# Side-chain requirements for a nanobody against a *Chryseobacterium* sorting domain

An exposed β-sheet is a demanding site for a binder, because greasy side chains, charges and backbone groups lie close together, and any charge that becomes buried needs a partner in place of water. The site studied here, on a T9SS type A sorting domain-containing protein from *Chryseobacterium*, set lysine and arginine beside valine, isoleucine and tyrosine. The binder was a 119-residue nanobody.

Target sequence: MPPGEANQEKATFNVFPNPVAKGNTLYFNRAQGYELYDMSGKLTKKEKNALTIPTSELSSGIYVMKTTDGYTKRIIVK

Starting nanobody: EVQLLESGGGLVQPGGSLRLSCAASGRTGIFDSMAWFRQAPGKERELVSEISIRAQIDYADSVKGRFTISRDNSKNTLYLQMNSLKPEDTAVYYCNALDIGRGGLLDYWGQGTLVTVSS

Residues were numbered sequentially along each chain, not by an antibody scheme. All structures and changes in binding were computational predictions, not experimental observations. Each variant was made from the running best, initially the starting nanobody, and compared with it. Substitutions always refer to the binder.

## 1. Positions 35, 50 and 107

The first variant combined Ala35 to Gln, Glu50 to Ile and Asp107 to Leu. Ala35 (CDR1) had rested against the target's Arg74, Glu50 (CDR2) had formed salt bridges with its Lys73 and Arg74, and Asp107 (CDR3) had touched its Met39. Carrying these substitutions, the binder was predicted to attach far less firmly. No reliable complex emerged. Removing the acid that paired with the target's positive charges was a plausible cause, though not an isolated one.

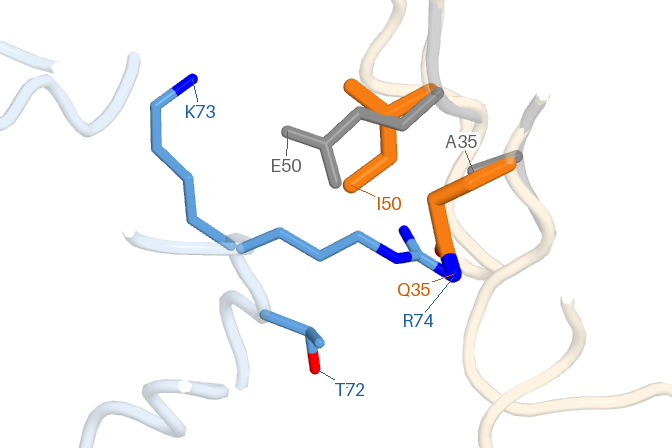
Glu50 to Ile and Ala35 to Gln, laid onto the earlier pose near target Thr72, Lys73 and Arg74, with old side chains gray, new ones orange and target residues blue. Only one of the repeated predictions is pictured each time, with dashes for its possible hydrogen bonds; the discussion ignores those that don't recur across predictions.

## 2. Position 32

Asp32 to Asn altered a CDR1 residue with no steady target contact. Predicted affinity stood about level with that of the running best, which was retained. Asn32 only grazed the target's Thr72, so the lost charge apparently mattered little.

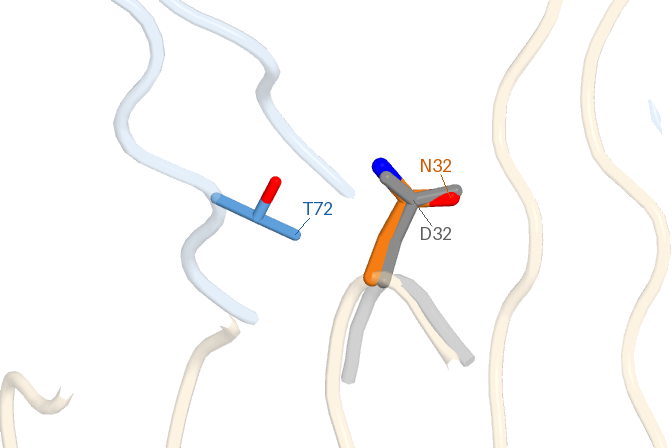
Asp32 to Asn beside target Thr72.

## 3. Positions 35, 54 and 96

Ala35 to Tyr was joined by Arg54 to Ile and Asn96 to Asp. Ala35 had touched the target's Arg74, Asn96 had hydrogen-bonded to it, and Arg54 had lain along the target's Gly70 and Tyr71. The model made this a much weaker binder than the running best. Its placement was uncertain, and the three effects could not be separated.

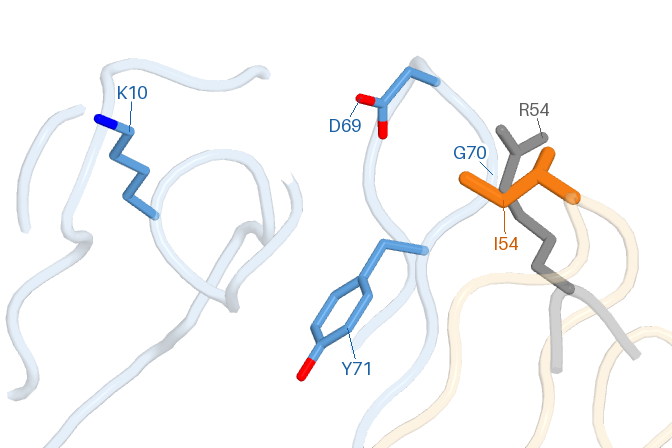
Arg54 to Ile near target Asp69, Gly70 and Tyr71.

## 4. Positions 32, 52 and 104

Asp32 to Asn returned with Ser52 to Asp and Gly104 to Arg. Asp32 had lacked a steady partner, Ser52 had brushed the target's Thr72, and Gly104 had skimmed its Tyr37 and Gly41. The variant's predicted grip was far tighter than before, and it became the running best.

Asp52 lay against the target's Tyr71 and Thr72 and hydrogen-bonded to the Thr72 backbone. Asn32 also settled against Thr72, while Arg104 remained peripheral. The binder's Gln56 and Ile100 lost contact with the target's Thr12 and Thr72, respectively. An acid that can accept a backbone hydrogen bond on a lysine-rich surface offered an attractive explanation, but Asp52 was never introduced alone.

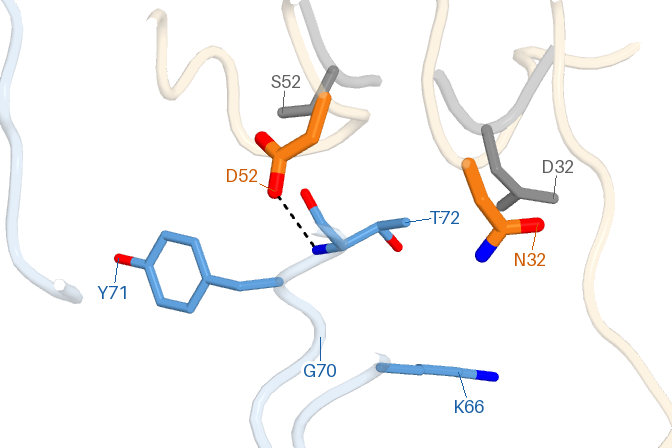
Ser52 to Asp and Asp32 to Asn near target Lys66, Tyr71 and Thr72.

## 5. Position 35

Ala35 to Tyr was next made alone, replacing the methyl group that met the target's Arg74. With tyrosine, the binder was expected to attach far less firmly. No dependable pose was found, suggesting that the ring did not fit. This substitution could by itself have accounted for variant 3.

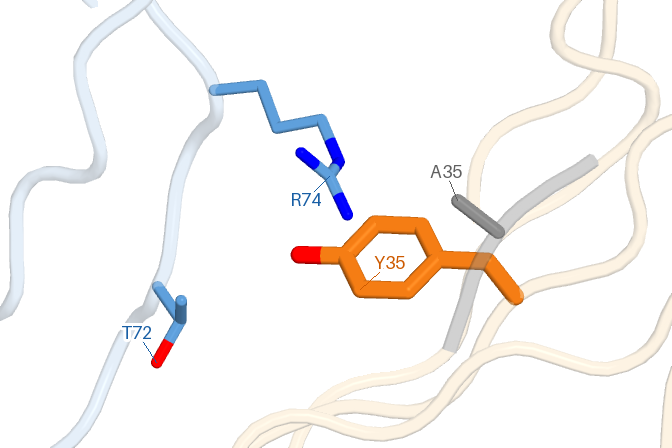
Ala35 to Tyr near target Thr72 and Arg74.

## 6. Position 35

Ala35 to Val made a smaller addition at the same contact with the target's Arg74. Computed affinity stood far below that of the running best. Val35 still touched Arg74, but the binder's Phe37 no longer did. Its Glu50 also lost the salt bridge to the target's Lys73, and its Leu105 a backbone hydrogen bond to the target's Gly41. Even modest bulk seemed to unseat the surrounding interface.

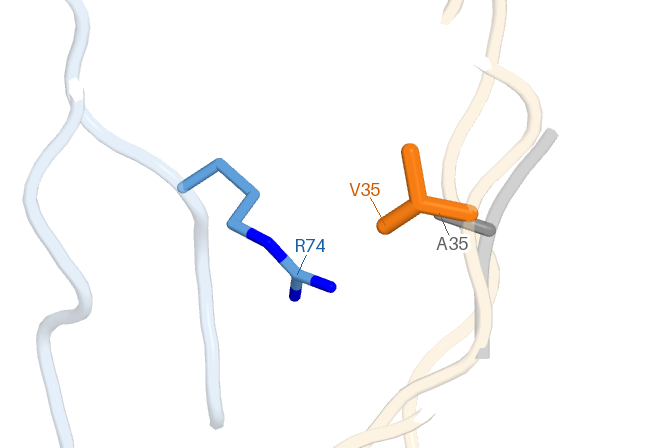
Ala35 to Val beside target Arg74.

## 7. Position 34

Met34 to Ile changed a residue at the very edge of contact with the target's Arg74. The result was predicted to be much the same binder as the running best and was not kept. Ile34 was equally marginal, probably because this position usually points into the nanobody core.

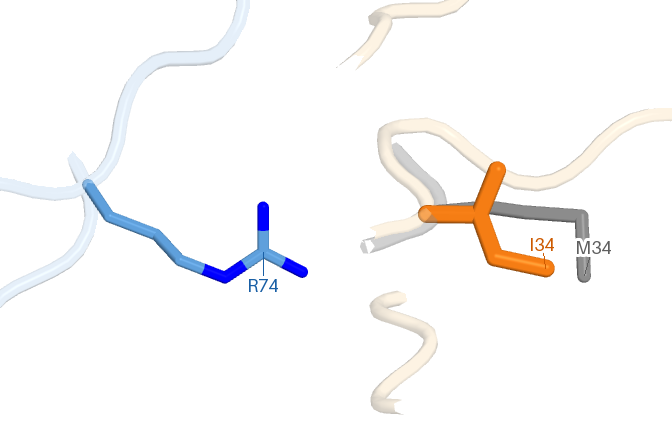
Met34 to Ile near target Arg74.

## 8. Positions 52, 98 and 103

This variant comprised Asp52 to Tyr, Leu98 to Tyr and Gly103 to Phe. Asp52 had bonded to the target's Thr72 backbone, Leu98 had pressed against its Val64 and Arg74, and Gly103 had skirted its Tyr37, Gly41 and Leu43. The modelled grip was far looser than before. The complex could not be placed with confidence; crowding by the rings or loss of the Asp52 bond might have been responsible.

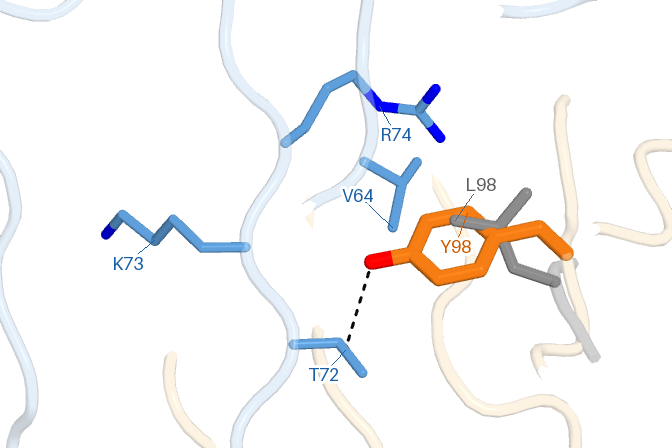
Leu98 to Tyr near target Val64, Thr72 and Arg74.

## 9. Position 35

Ala35 to Pro placed a cyclic residue at the contact with the target's Arg74. Carrying proline, the binder was predicted to hold far less firmly. No trustworthy pose resulted. Proline is bulkier than alanine and lacks a backbone NH, so it may also have disturbed the binder's own strand.

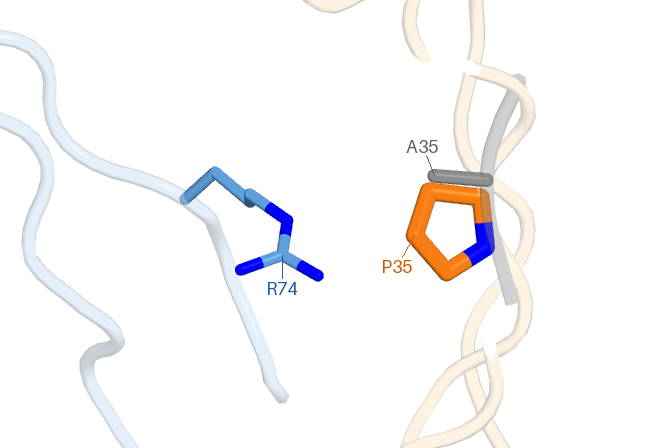
Ala35 to Pro near target Arg74.

## 10. Positions 52, 53 and 107

Asp52 to Met accompanied Ile53 to Val and Asp107 to Glu. Asp52 had engaged the target's Tyr71 and Thr72, Ile53 had grazed its Gly70, and Asp107 had met its Met39 in the starting design. Expected affinity fell well below that of the running best. The pose was unresolved. As in variant 8, Asp52 had been removed, which suggested its importance without establishing it.

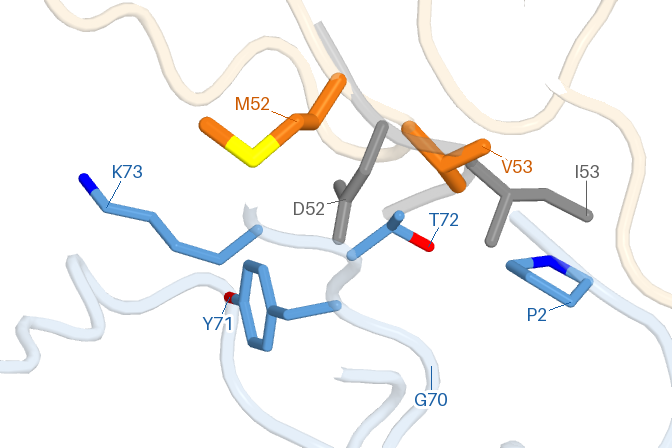
Asp52 to Met and Ile53 to Val near target Gly70, Tyr71 and Thr72.

## 11. Positions 100, 104 and 105

CDR3 received Ile100 to Asp, Arg104 to Ile and Leu105 to Ile. Ile100 had contacted the target's Tyr37 and Lys66, and Arg104 had brushed its Tyr37 and Gly41. Leu105 had covered its Tyr37, Gly41 and Val64, bonding to Gly41 backbone to backbone. By the model's estimate, this was a far weaker binder than the running best. No convincing complex formed, perhaps because a charge and a differently branched side chain disrupted a largely nonpolar patch.

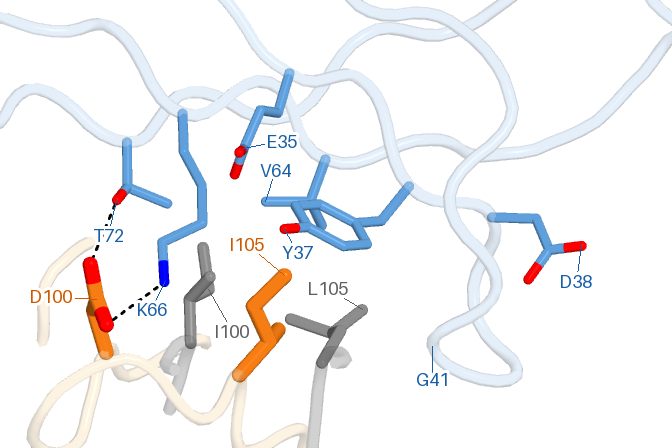
Leu105 to Ile and Ile100 to Asp near target Tyr37, Gly41, Val64 and Lys66.

## 12. Positions 54, 100 and 105

Arg54 to Tyr was combined with Ile100 to Trp and Leu105 to Ser. Besides touching the target's Gly70 and Tyr71, Arg54 had hydrogen-bonded to its Asp69 backbone; Ile100 and Leu105 had both leaned on its Tyr37. The predicted grip was much looser than before. With no reliable pose, the cause remained open, although serine would have offered little of leucine's nonpolar surface.

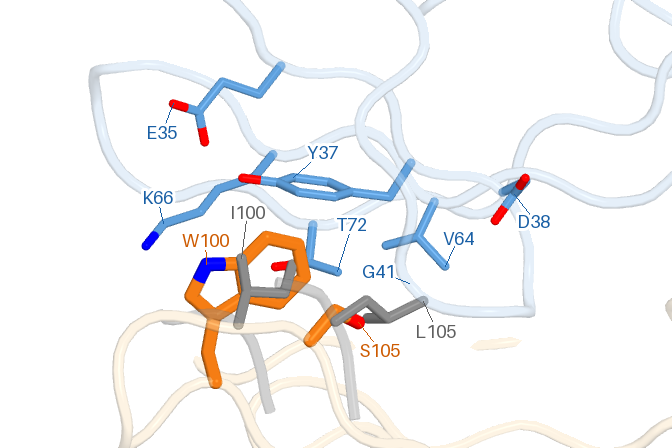
Ile100 to Trp and Leu105 to Ser near target Tyr37, Val64 and Lys66.

## 13. Positions 35, 54 and 58

The substitutions were Ala35 to Ile, Arg54 to Gln and Asp58 to Pro. The original residues had respectively touched the target's Arg74, bonded to its Asp69 backbone and formed a salt bridge with its Lys73. So altered, the binder was computed to attach far less firmly. Its position was ill defined. Bulk at 35 may have sufficed, and the acid facing Lys73 was gone as well.

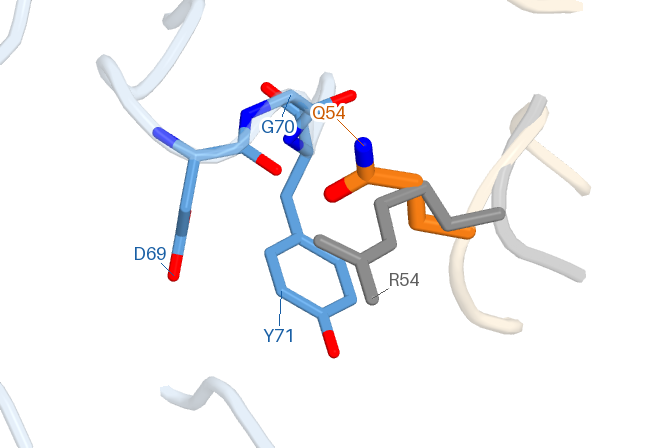
Arg54 to Gln, laid onto the earlier pose near target Asp69, Gly70 and Tyr71.

## 14. Position 98

Leu98 to Val shortened a side chain that had touched the target's Val64 and Arg74. Predicted affinity stood above that of the running best, and the substitution was carried forward. Val98 kept the Val64 contact but withdrew from Arg74, while the binder's Trp109 regained its starting contact with the target's Met39. The smaller residue may have relieved crowding around the arginine.

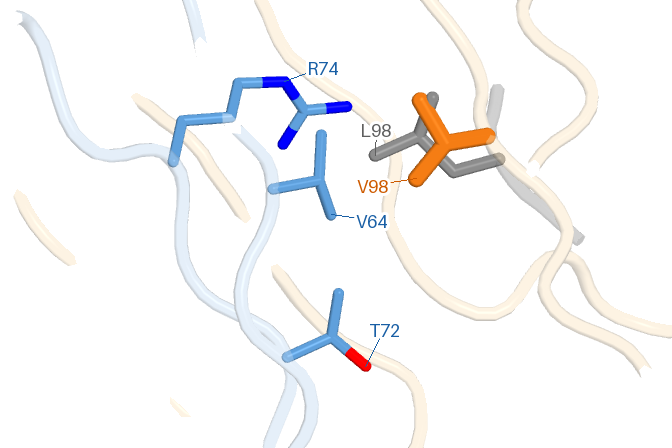
Leu98 to Val near target Val64, Thr72 and Arg74.

## 15. Position 53

Ile53 to Lys put a charge where the binder had only skimmed the target's Gly70. The modelled binder was essentially no different in strength from the running best, which stayed in place. Lys53 found no steady partner and presumably faced solvent.

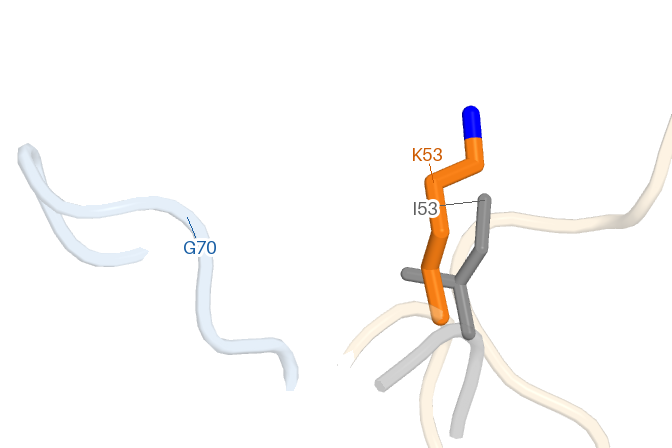
Ile53 to Lys near target Gly70.

## 16. Positions 33, 50 and 104

Ser33 to Thr, Glu50 to Ser and Arg104 to Lys were made together. Ser33 had touched the target's Thr72 and hydrogen-bonded to its Arg74, Glu50 had paired with its Lys73 and Arg74, and Arg104 had lain loosely by its Tyr37 and Gly41. The computed grip was far looser than before.

Thr33 kept only the Thr72 contact, Ser50 scarcely reached Arg74, and Lys104 stayed marginal. The binder's Ala35 and Phe37 also parted from Arg74, although its Leu47 reached the target's Ile76. Collapse of the network around the arginine was the likely explanation.

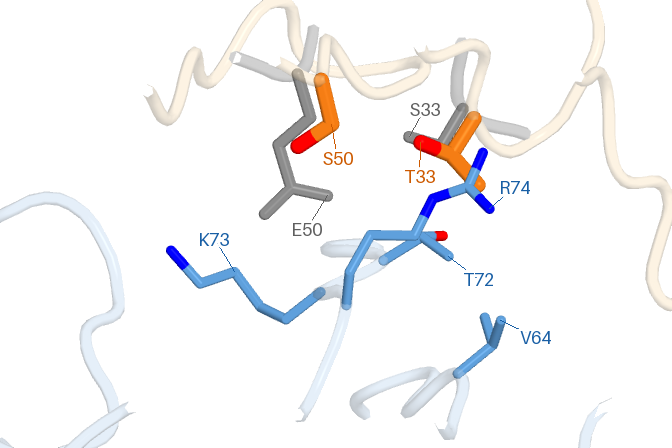
Ser33 to Thr and Glu50 to Ser near target Thr72, Lys73 and Arg74.

## 17. Position 35

Ala35 to Phe introduced a nonpolar ring at the contact with the target's Arg74. With phenylalanine, the binder was expected to attach much less firmly. As with tyrosine, no secure pose emerged, implicating size more than the hydroxyl group.

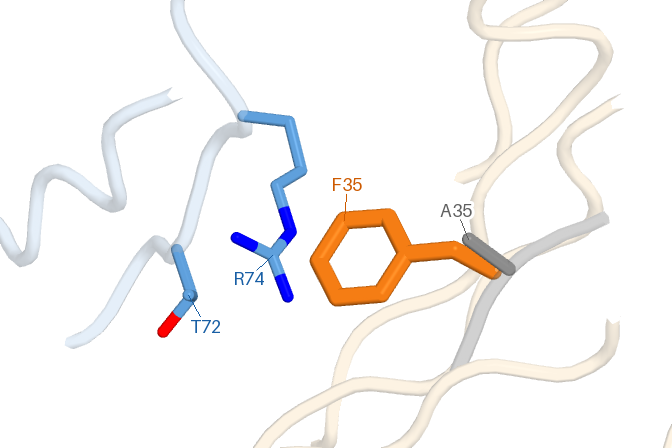
Ala35 to Phe near target Thr72 and Arg74.

## 18. Positions 54, 99 and 100

This variant joined Arg54 to Lys, Asp99 to Arg and Ile100 to Trp. Arg54 had engaged the target's Asp69, Gly70 and Tyr71, Asp99 had lacked a steady contact, and Ile100 had touched the target's Tyr37 and Lys66. Modelled affinity rose above that of the running best, and all three substitutions were adopted.

Lys54 preserved the arginine's contacts, and Arg99 remained unengaged. Trp100 spread across the target's Tyr37, Val64, Met65, Lys66 and Thr72, hydrogen-bonding to the last. The binder's Leu47 gained contact with the target's Ile76, while its Gln56 lost a nonpolar contact with the target's Phe13. The broad indole plausibly contributed, but it was not tested alone and had not rescued variant 12.

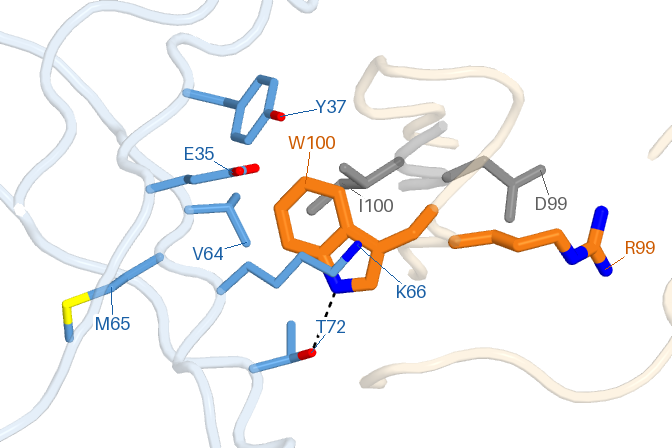
Ile100 to Trp and Asp99 to Arg near target Tyr37, Val64, Met65, Lys66 and Thr72.

## 19. Positions 34, 35 and 58

Met34 to Leu accompanied Ala35 to Trp and Asp58 to Phe. Met34 had grazed the target's Arg74, Ala35 had rested against it, and Asp58 had paired with the target's Lys73. The prediction was for a far weaker binder than the running best.

Trp35 reached the target's Thr72, Lys73 and Arg74, but the binder's Ser33 lost its hydrogen bonds to Arg74. Leu34 had no steady contact, and Phe58 merely brushed the target's Asn18. New contacts apparently could not repay the lost hydrogen bonds and salt bridge.

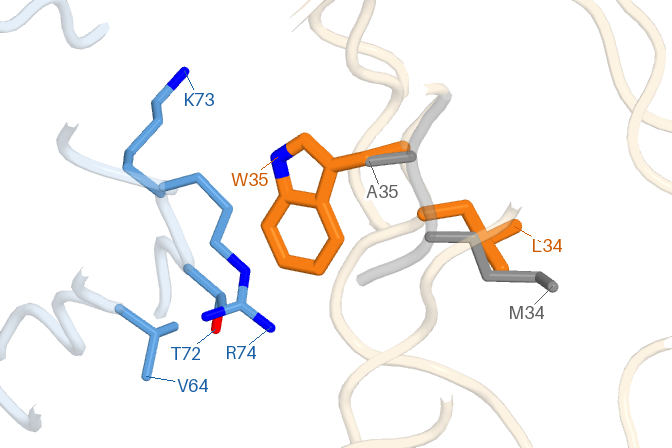
Ala35 to Trp and Met34 to Leu near target Thr72, Lys73 and Arg74.

## The resulting design and the demands of the site

The best design overall was variant 18, which carried Asn32, Asp52, Lys54, Val98, Arg99, Trp100 and Arg104. It was predicted to bind far more strongly than the starting nanobody, through a confidently modelled interface.

Final sequence: EVQLLESGGGLVQPGGSLRLSCAASGRTGIFNSMAWFRQAPGKERELVSEIDIKAQIDYADSVKGRFTISRDNSKNTLYLQMNSLKPEDTAVYYCNAVRWGRGRLLDYWGQGTLVTVSS

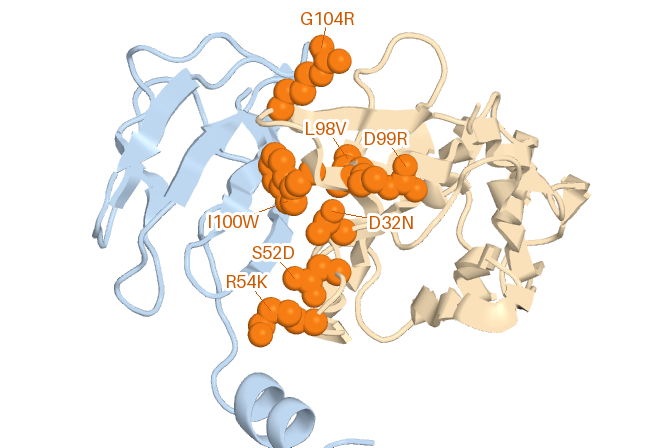
The final complex, with the target pale blue, the binder pale orange and side chains that differ from the start shown as orange spheres.

The predictions favored a close-fitting enclosure for the target's Arg74, built from the binder's Ser33, Glu50 and Asn96 as polar partners and its Ala35, Phe37 and Leu47 as walls. The clearest single-position evidence supported alanine at 35 and valine over leucine at 98. The favored designs also kept Glu50 and Asp58 facing the target's Lys73, Asp52 at its Thr72 backbone, and a long basic residue at 54 reaching its Asp69 backbone, although these preferences rested on combined substitutions.

Alongside this polar network, the predictions favored nonpolar cover from the binder's Trp100, Leu105 and Trp109 over the target's Tyr37, Met39, Ile62 and Val64. Binder positions 32, 34 and 53 tolerated the single substitutions tried. The models argued against anything larger than alanine at 35 and, less directly, against removing the acids at 50, 52 and 58 or placing small polar residues at 100 and 105.